An arginine is the most distinctive residue of this site on an RNA polymerase sigma factor from Blautia: it faces two aspartates and another arginine on the starting design, a 70-residue minibinder of three helices. Nothing here has been assayed, and all structures and effects on binding are a model's predictions.

Target sequence: MEKSEIETIYRKYFHDVFLYIRALSENESLAEEITQETFLKAMNNIEKFDGRKDIRAWLFVIAKNTYFRYCRRNKIYVGEEFSEIMQDPMQDTSPAVLDQIVQDETVRNLKRYAELIPEPYREVFHLRIYGELSFEQIGKCYQKSAGWARVTYHRARQMIRAQISQEEK

Starting design: GLDRLFRELEEALRRAARGDDGKFGTAYRLAFKLRFQADPDDFAVDERIDRLSEERRRLYREAEARRAAQ

Here is the predicted structure of the unmutated complex.
């Protein structure tokens, strides 16, 4: 593994991975720790990276798996903790932005219901919504088409919307 | 609906480009809402959301590079 390639990947994608994990964890210190662990894992496993796939998508899969492993080890229940998990996936240094994010009921409900749907819908939803990956990038992650990724995301979105609608009374 | 969210996102990006770093989080949140509300089969809207999100990420990297150089 060439050191200059690893350093370039780190500089280009560190912030993207950090924002992704910060959105999932809602904990800045933990997001930094998980992000660093993600890049260590990526460096140790770069030989397994299929060069035909998107490197950012690959990093996000590693990051998500690293975070959820951390949660299992520390008995943190993602998607099952009703009120404590429902914060906006974006945290900013601006207090006004944080207040808007926390008070947005639609975004809060998205986080809650997104953790309850089955795979691959949950991962595709996370990669699209939090990771900001194109459907082509997501498809490459699964060795599938952009069309497959789009349909999978659409179904995930519909599952979540159905849950929101059922709670309207 | 979507038109308002797009206008707010574009304004947030303009402010971020001028040095208002708080607008990076604002832009991310707006793109988040657009992705959930938009019909994923509307390819033109989908492409627009992705393009603005890429612009946010580019602007952020440029802002980081300027700070590191100072």

That residue is the target's Arg128. The binder approaches it and the surrounding surface with helix 2, helix 3 and the loop between them. Each trial makes one or two swaps in the current lead, the best design so far.

## Trial 1: F36L

Engineered into the starting design, F36L is predicted to preserve binding. On binder helix 2, Phe36 rests against the target's Leu110, Phe125, Arg157, Ile160 and Arg161. Leucine keeps the first two packing contacts and trades the others for Val107 and Ile129, apparently an even exchange. The swap is not kept.

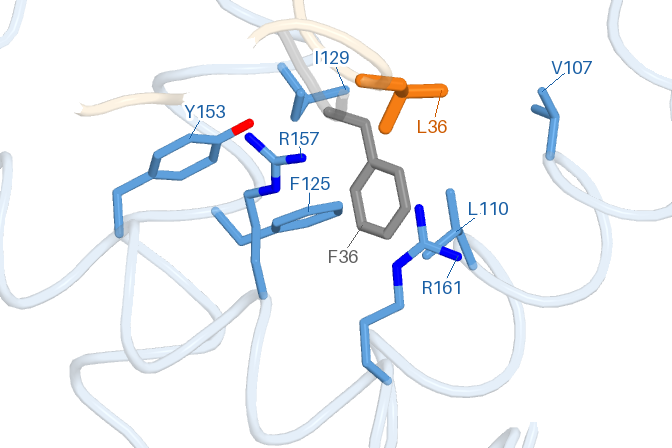
F36L (old side chain gray, new orange) among target residues (blue), including Val107, Leu110, Phe125 and Ile129. Here and below, any dashes link polar atoms that lie close in one sampled model; the text follows the consensus of the predictions, so the two can differ.

## Trial 2: R56P

R56P is evaluated next, and the computed call is strongly unfavorable. The binder's Arg56, on helix 3, forms a salt bridge with target Glu132, whereas the variant cannot be placed reliably. Proline removes the charge and tends to disrupt helices, and either effect could contribute.

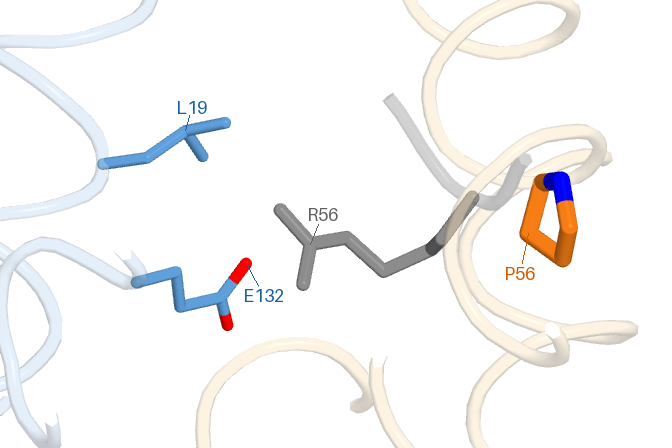
R56P beside target Leu19 and Glu132.

## Trial 3: R35Q

The binder receives R35Q, and the predicted outcome is a steep decline. Its Arg35, on helix 2, lies against target Arg128 and Ile129, pairs with Glu132, and hydrogen-bonds through its backbone to Tyr153. The glutamine variant has no dependable binding mode, suggesting that charge or reach matters here.

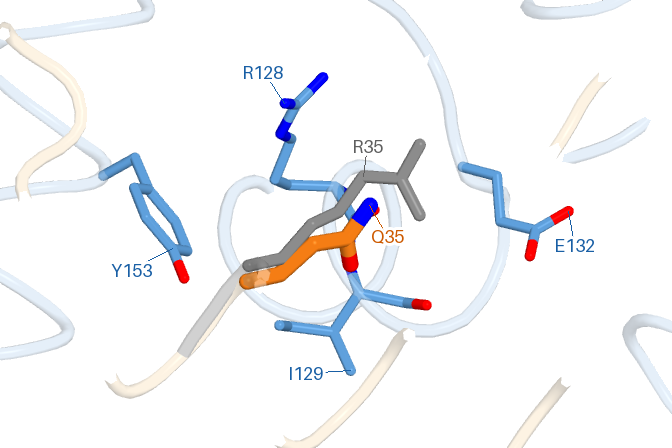
R35Q with target Arg128, Ile129, Glu132 and Tyr153.

## Trial 4: D46N

Modeling suggests that, upon D46N, the binder gains affinity. Asp46 on helix 3 forms salt bridges with target Arg128 and Arg150; asparagine instead hydrogen-bonds to Arg128 and touches Phe135. The binder shifts, and its Arg35 gains hydrogen bonds to the backbone of target Arg128 and Ile129 while escaping Arg128's like charge. This rearrangement may outweigh the lost ion pairs. The variant becomes the current lead.

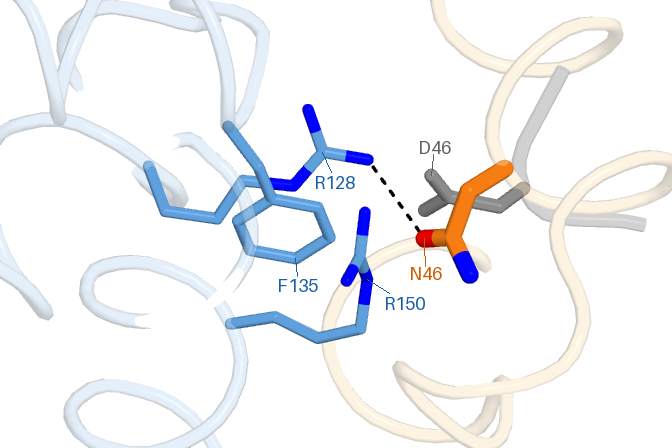
D46N near target Arg128, Phe135 and Arg150.

## Trial 5: R35K

Set against the current lead, the R35K variant is indistinguishable in predicted binding. Lysine retains arginine's hydrogen bonds to the backbone of target Arg128 and Ile129 but loses the salt bridge to Glu132. That bridge seems dispensable when a long, positive side chain remains. Arginine stays.

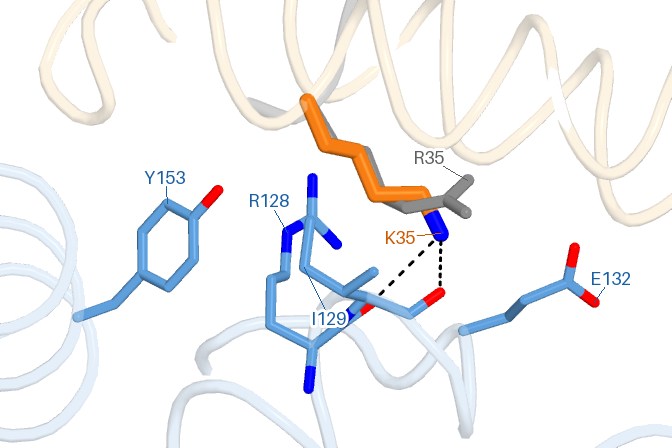
R35K against target Arg128, Ile129, Glu132 and Tyr153.

## Trial 6: F36D and D50R

Introduced together, F36D and D50R are predicted to loosen binding greatly. The first puts a carboxylate at the target's hydrophobic Leu110 and Phe125. The second, on binder helix 3, replaces a salt-bridge partner of target Arg128 with a like charge. No convincing complex emerges, and either swap could be responsible.

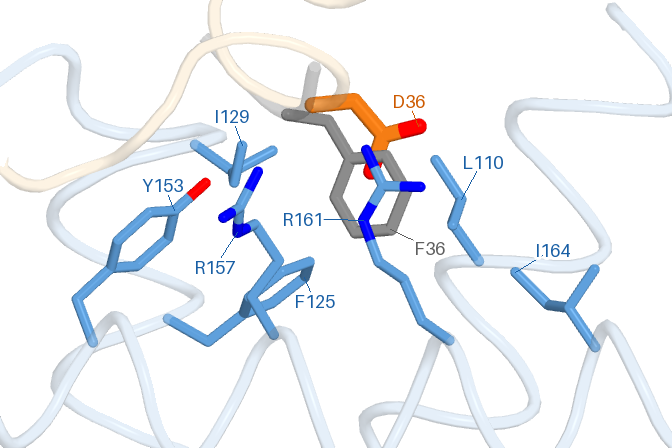
F36D, with the variant laid onto the earlier design's pose, near target Leu110, Phe125 and Arg157.

## Trial 7: F36L with Asn46

F36L is evaluated again, now alongside the binder's Asn46, and the computed verdict is neutral. Although the binder shifts, leucine again meets target Val107, Leu110, Phe125 and Ile129. The patch appears to accept aliphatic as well as aromatic bulk. Phenylalanine is retained.

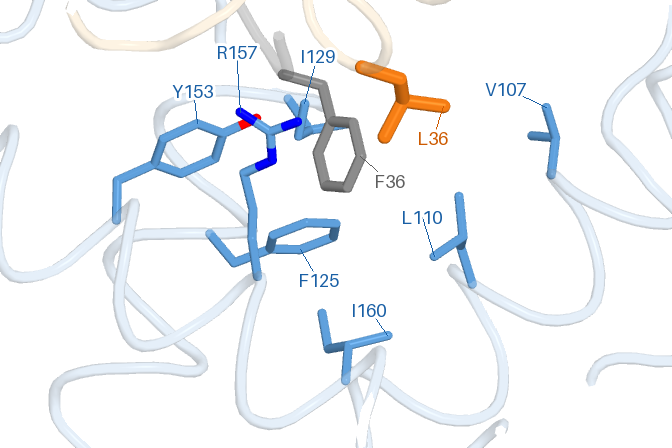
F36L amid target Val107, Leu110, Phe125 and Ile129.

## Trial 8: R35H

With R35H, the expected outcome for binding is a decline. Histidine hydrogen-bonds to target Arg128 but lacks the bonds to the backbone of Arg128 and Ile129 that arginine and lysine share. Like glutamine, it is shorter and largely uncharged, so the series points to a need for a long cation.

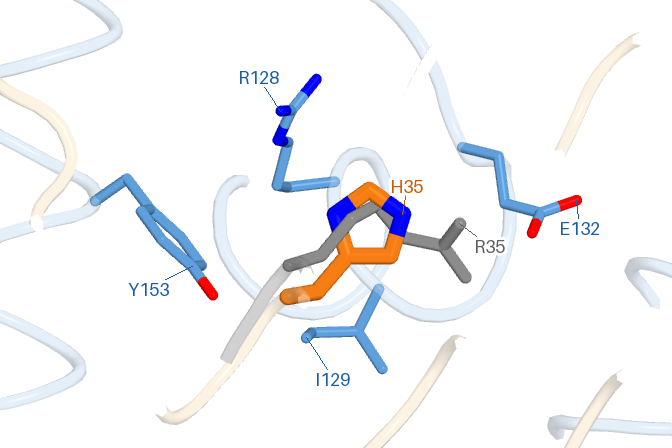
R35H beside target Arg128, Ile129, Glu132 and Tyr153.

## Trial 9: P40W

Upon P40W, the modeled binder loses affinity. Pro40, in its loop, nestles against target Phe135, Tyr153, His154 and Arg157. Tryptophan hydrogen-bonds to His154 and reaches Arg150 and Val151, but leaves the other three as the binder moves. Its ring is probably too large for proline's niche.

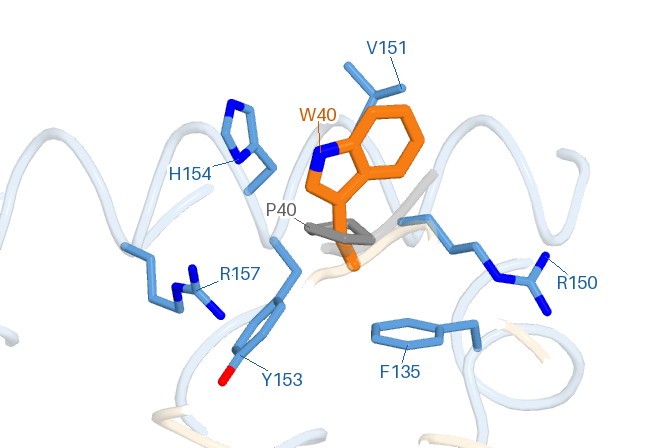
P40W with target Phe135, Arg150, Val151, Tyr153, His154 and Arg157.

## Trial 10: A65D

The A65D variant is compared with the current lead, and its predicted binding is about equal. Neither residue at this helix 3 position holds a lasting contact with the target. A backbone hydrogen bond from binder Ala38 to target Arg157 disappears without evident cost. The swap is not adopted.

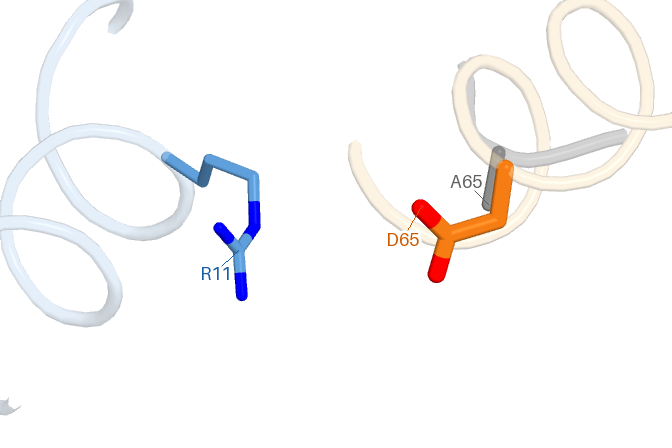
A65D shown with target Arg11.

## Trial 11: P40L

Built into the current lead, P40L is predicted to weaken binding sharply. Leucine touches only target Arg150 and His154, and the binder's Arg35 loses its hydrogen bonds to the target backbone. Both replacements give up Phe135, Tyr153 and Arg157 on the target, suggesting that proline's compact, rigid ring seats the loop.

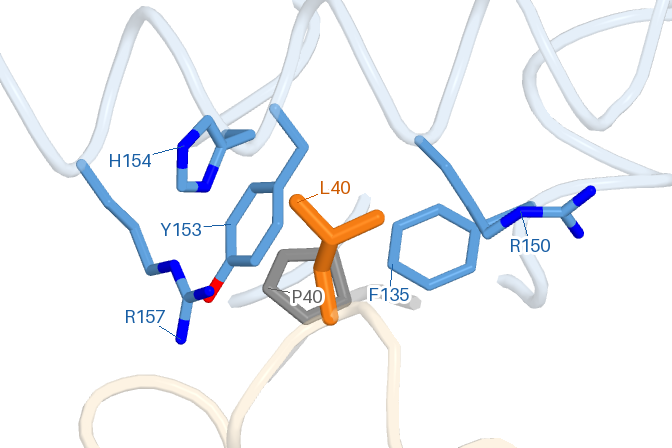
P40L near target Phe135, Arg150, Tyr153, His154 and Arg157.

## Trial 12: G25E

For G25E, the computed call is strongly favorable. Gly25 on binder helix 2 only grazes target Val97 and Ile101, whereas glutamate reaches Arg22 and forms a salt bridge. The new ion pair is a likely cause, and replacing flexible glycine may also steady the helix. G25E joins D46N in the current lead.

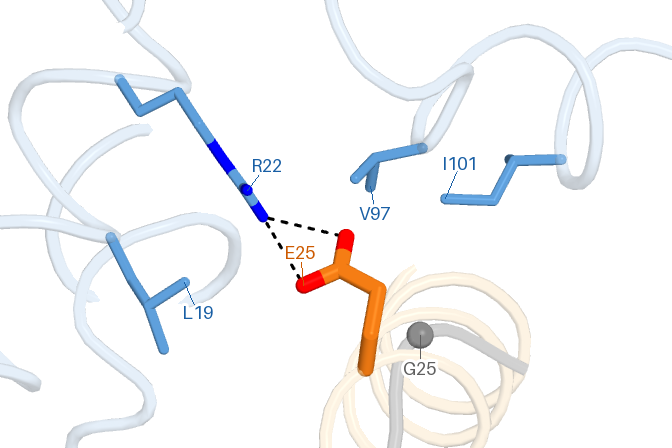
G25E with target Leu19, Arg22, Val97 and Ile101.

## Trial 13: Y60H

The swap Y60H is made, and predicted binding is essentially unchanged. Tyrosine and histidine at this helix 3 position both lean on target His15, so the smaller ring seems sufficient. The current lead keeps tyrosine.

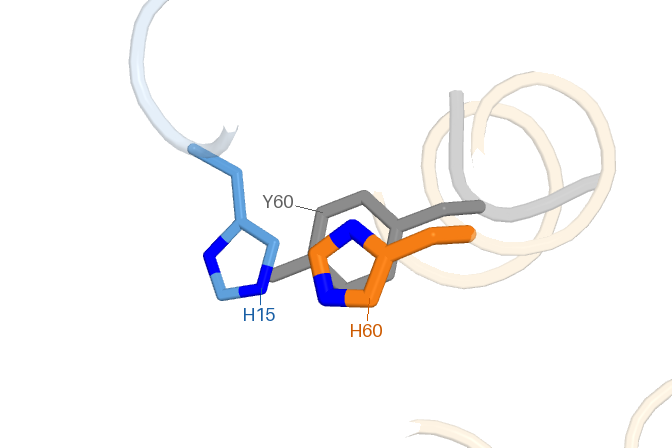
Y60H beside target His15.

## Trial 14: R29T and F32I

Modeling indicates that the binder gains affinity with R29T and F32I, both on helix 2. Its Arg29 has no stable partner and Thr29 merely brushes target Val107, while Ile32 takes over phenylalanine's packing against target Ile129 and Tyr130. Binder Lys33 gains a salt bridge to target Asp104, but binder Arg35 loses its bonds to the target backbone. These mixed changes offer no clear explanation, and neither swap can be credited alone. Both are carried forward.

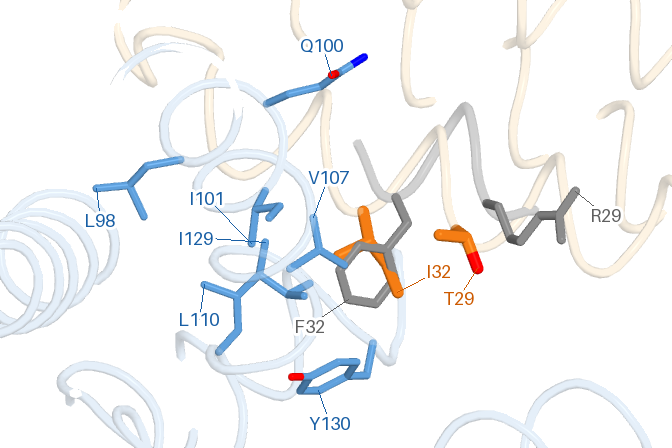
R29T and F32I near target Ile101, Val107, Ile129 and Tyr130.

## Trial 15: D39N

Next to the current lead, the D39N variant shows comparable computed binding. Either side chain in the binder's loop only skims target His154 and Arg157, which may be why the charge counts for little. Aspartate remains.

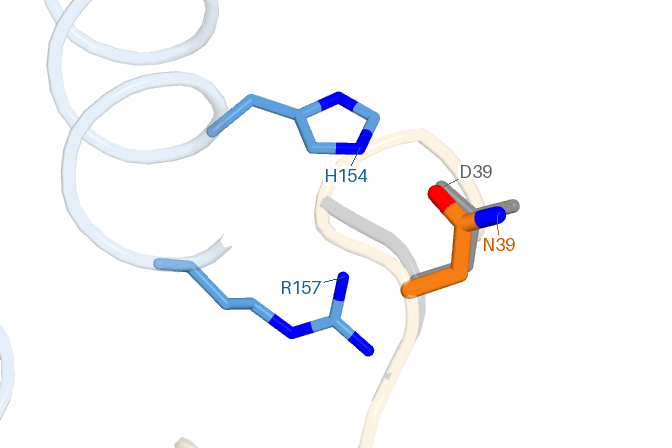
D39N alongside target His154 and Arg157.

## Trial 16: A38Q and Y60A

Engineered as a pair, A38Q and Y60A loosen predicted binding severely. In the binder's loop, Gln38 keeps alanine's backbone hydrogen bond to target Arg157. Binder Ala60, however, loses tyrosine's packing and hydrogen bond with target His15. The missing ring is the more visible explanation, but a cost from glutamine cannot be excluded.

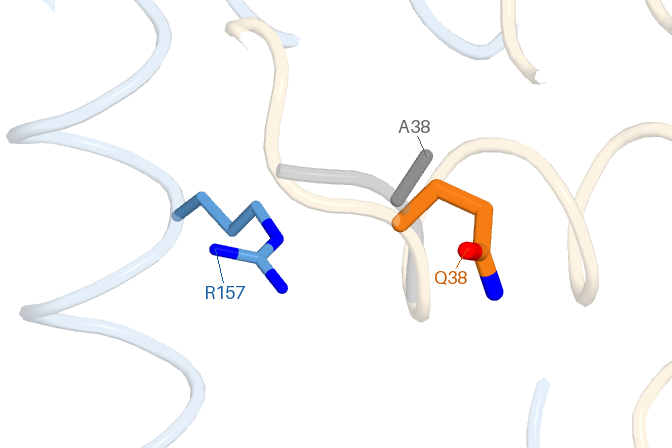
A38Q next to target Arg157.

## Trial 17: R56Y

R56Y is assessed, and the prediction is highly unfavorable. Tyrosine settles against target Leu19 but forfeits the salt bridge to Glu132. Since proline also removes this charge and fares very poorly, the ion pair is probably important.

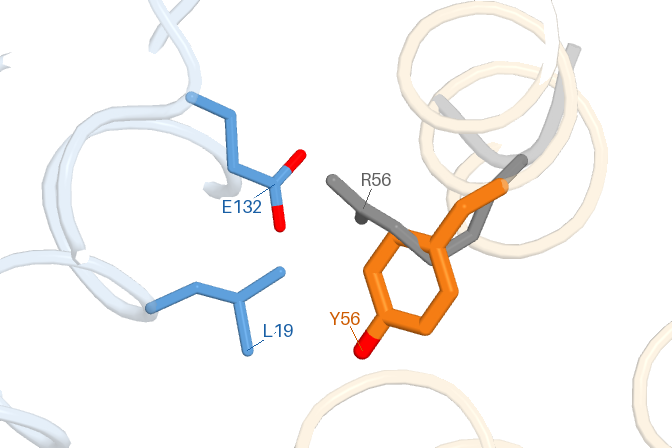
R56Y with target Leu19 and Glu132.

## Trial 18: R57Q

R57Q is introduced on helix 3, with no appreciable change in expected binding. The binder's Arg57 forms salt bridges with target Asp16 and Glu132 but sits near the target's own Arg56. Glutamine still touches Asp16 and hydrogen-bonds to Glu132, so relief from repulsion may offset the lost bridges. The swap is set aside.

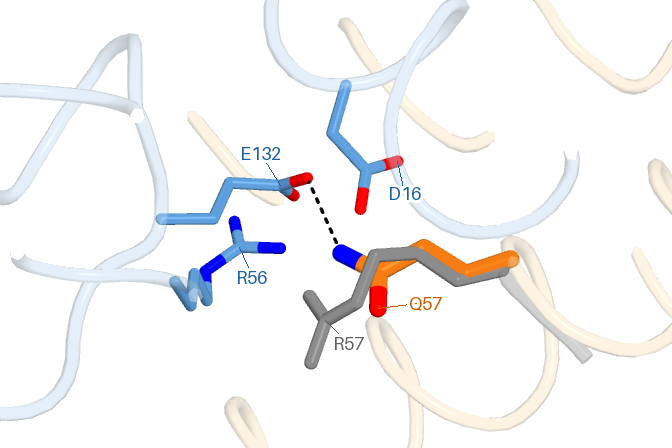
R57Q among target Asp16, Arg56 and Glu132.

## Trial 19: E8R and F43Y

Upon E8R and F43Y, the binder retains its modeled affinity. Position 8, on helix 1, has no persistent target contact with either side chain. On helix 3, Tyr43 keeps phenylalanine's packing against target Arg150 and adds a hydrogen bond to it, yet the pair brings no net benefit. Neither swap is kept.

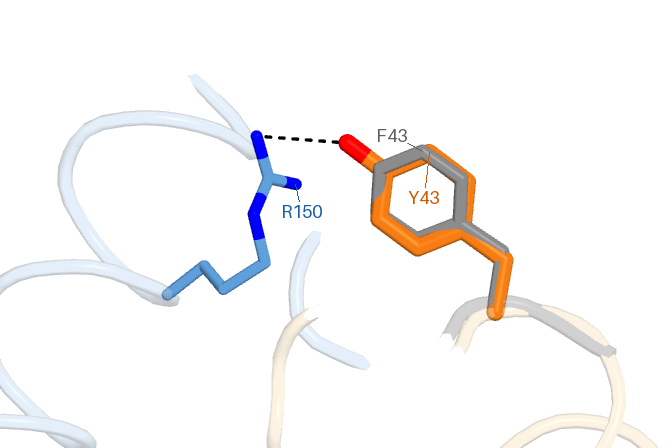
F43Y against target Arg150.

## What the target favors

The best design overall is that of trial 14, which carries G25E, R29T, F32I and D46N. It is predicted to bind far better than the start, through a confidently modeled interface.

Final design: GLDRLFRELEEALRRAARGDDGKFETAYTLAIKLRFQADPDDFAVNERIDRLSEERRRLYREAEARRAAQ

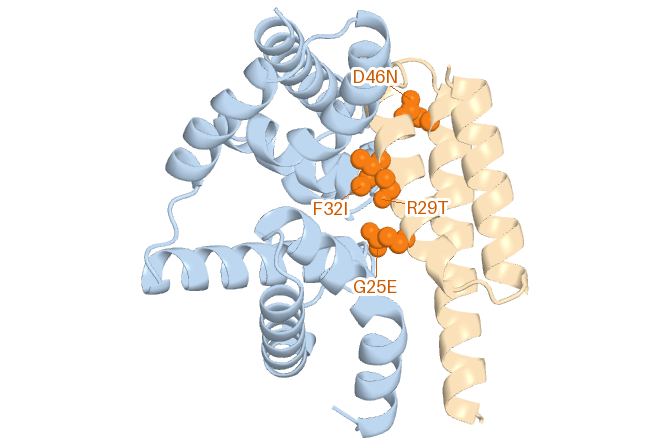
The final complex, with the target pale blue, the binder pale orange and side chains that differ from the start as orange spheres.

On binder helix 2, the predictions favor a glutamate at position 25 to pair with target Arg22, and a long cation, arginine or lysine, at 35 beside target Arg128 and Ile129. Hydrophobic side chains complete this face: phenylalanine or leucine at 36 against target Leu110 and Phe125, and isoleucine at 32, tested only with threonine at 29, against target Ile129 and Tyr130.

In the loop, they favor proline at 40. On helix 3, they prefer asparagine to aspartate at 46, facing target Arg128, and arginine at 56 to pair with target Glu132. An acid at 50 for target Arg128 and a ring at 60 for target His15 seem worth keeping, although each is removed only in a double swap. Binder positions 8, 39, 43, 57 and 65 tolerate the replacements tried.

The predictions disfavor shorter, neutral side chains at 35, larger ones at 40, loss of the positive charge at 56 and, less certainly, an acid at 36 facing the target's hydrophobic patch.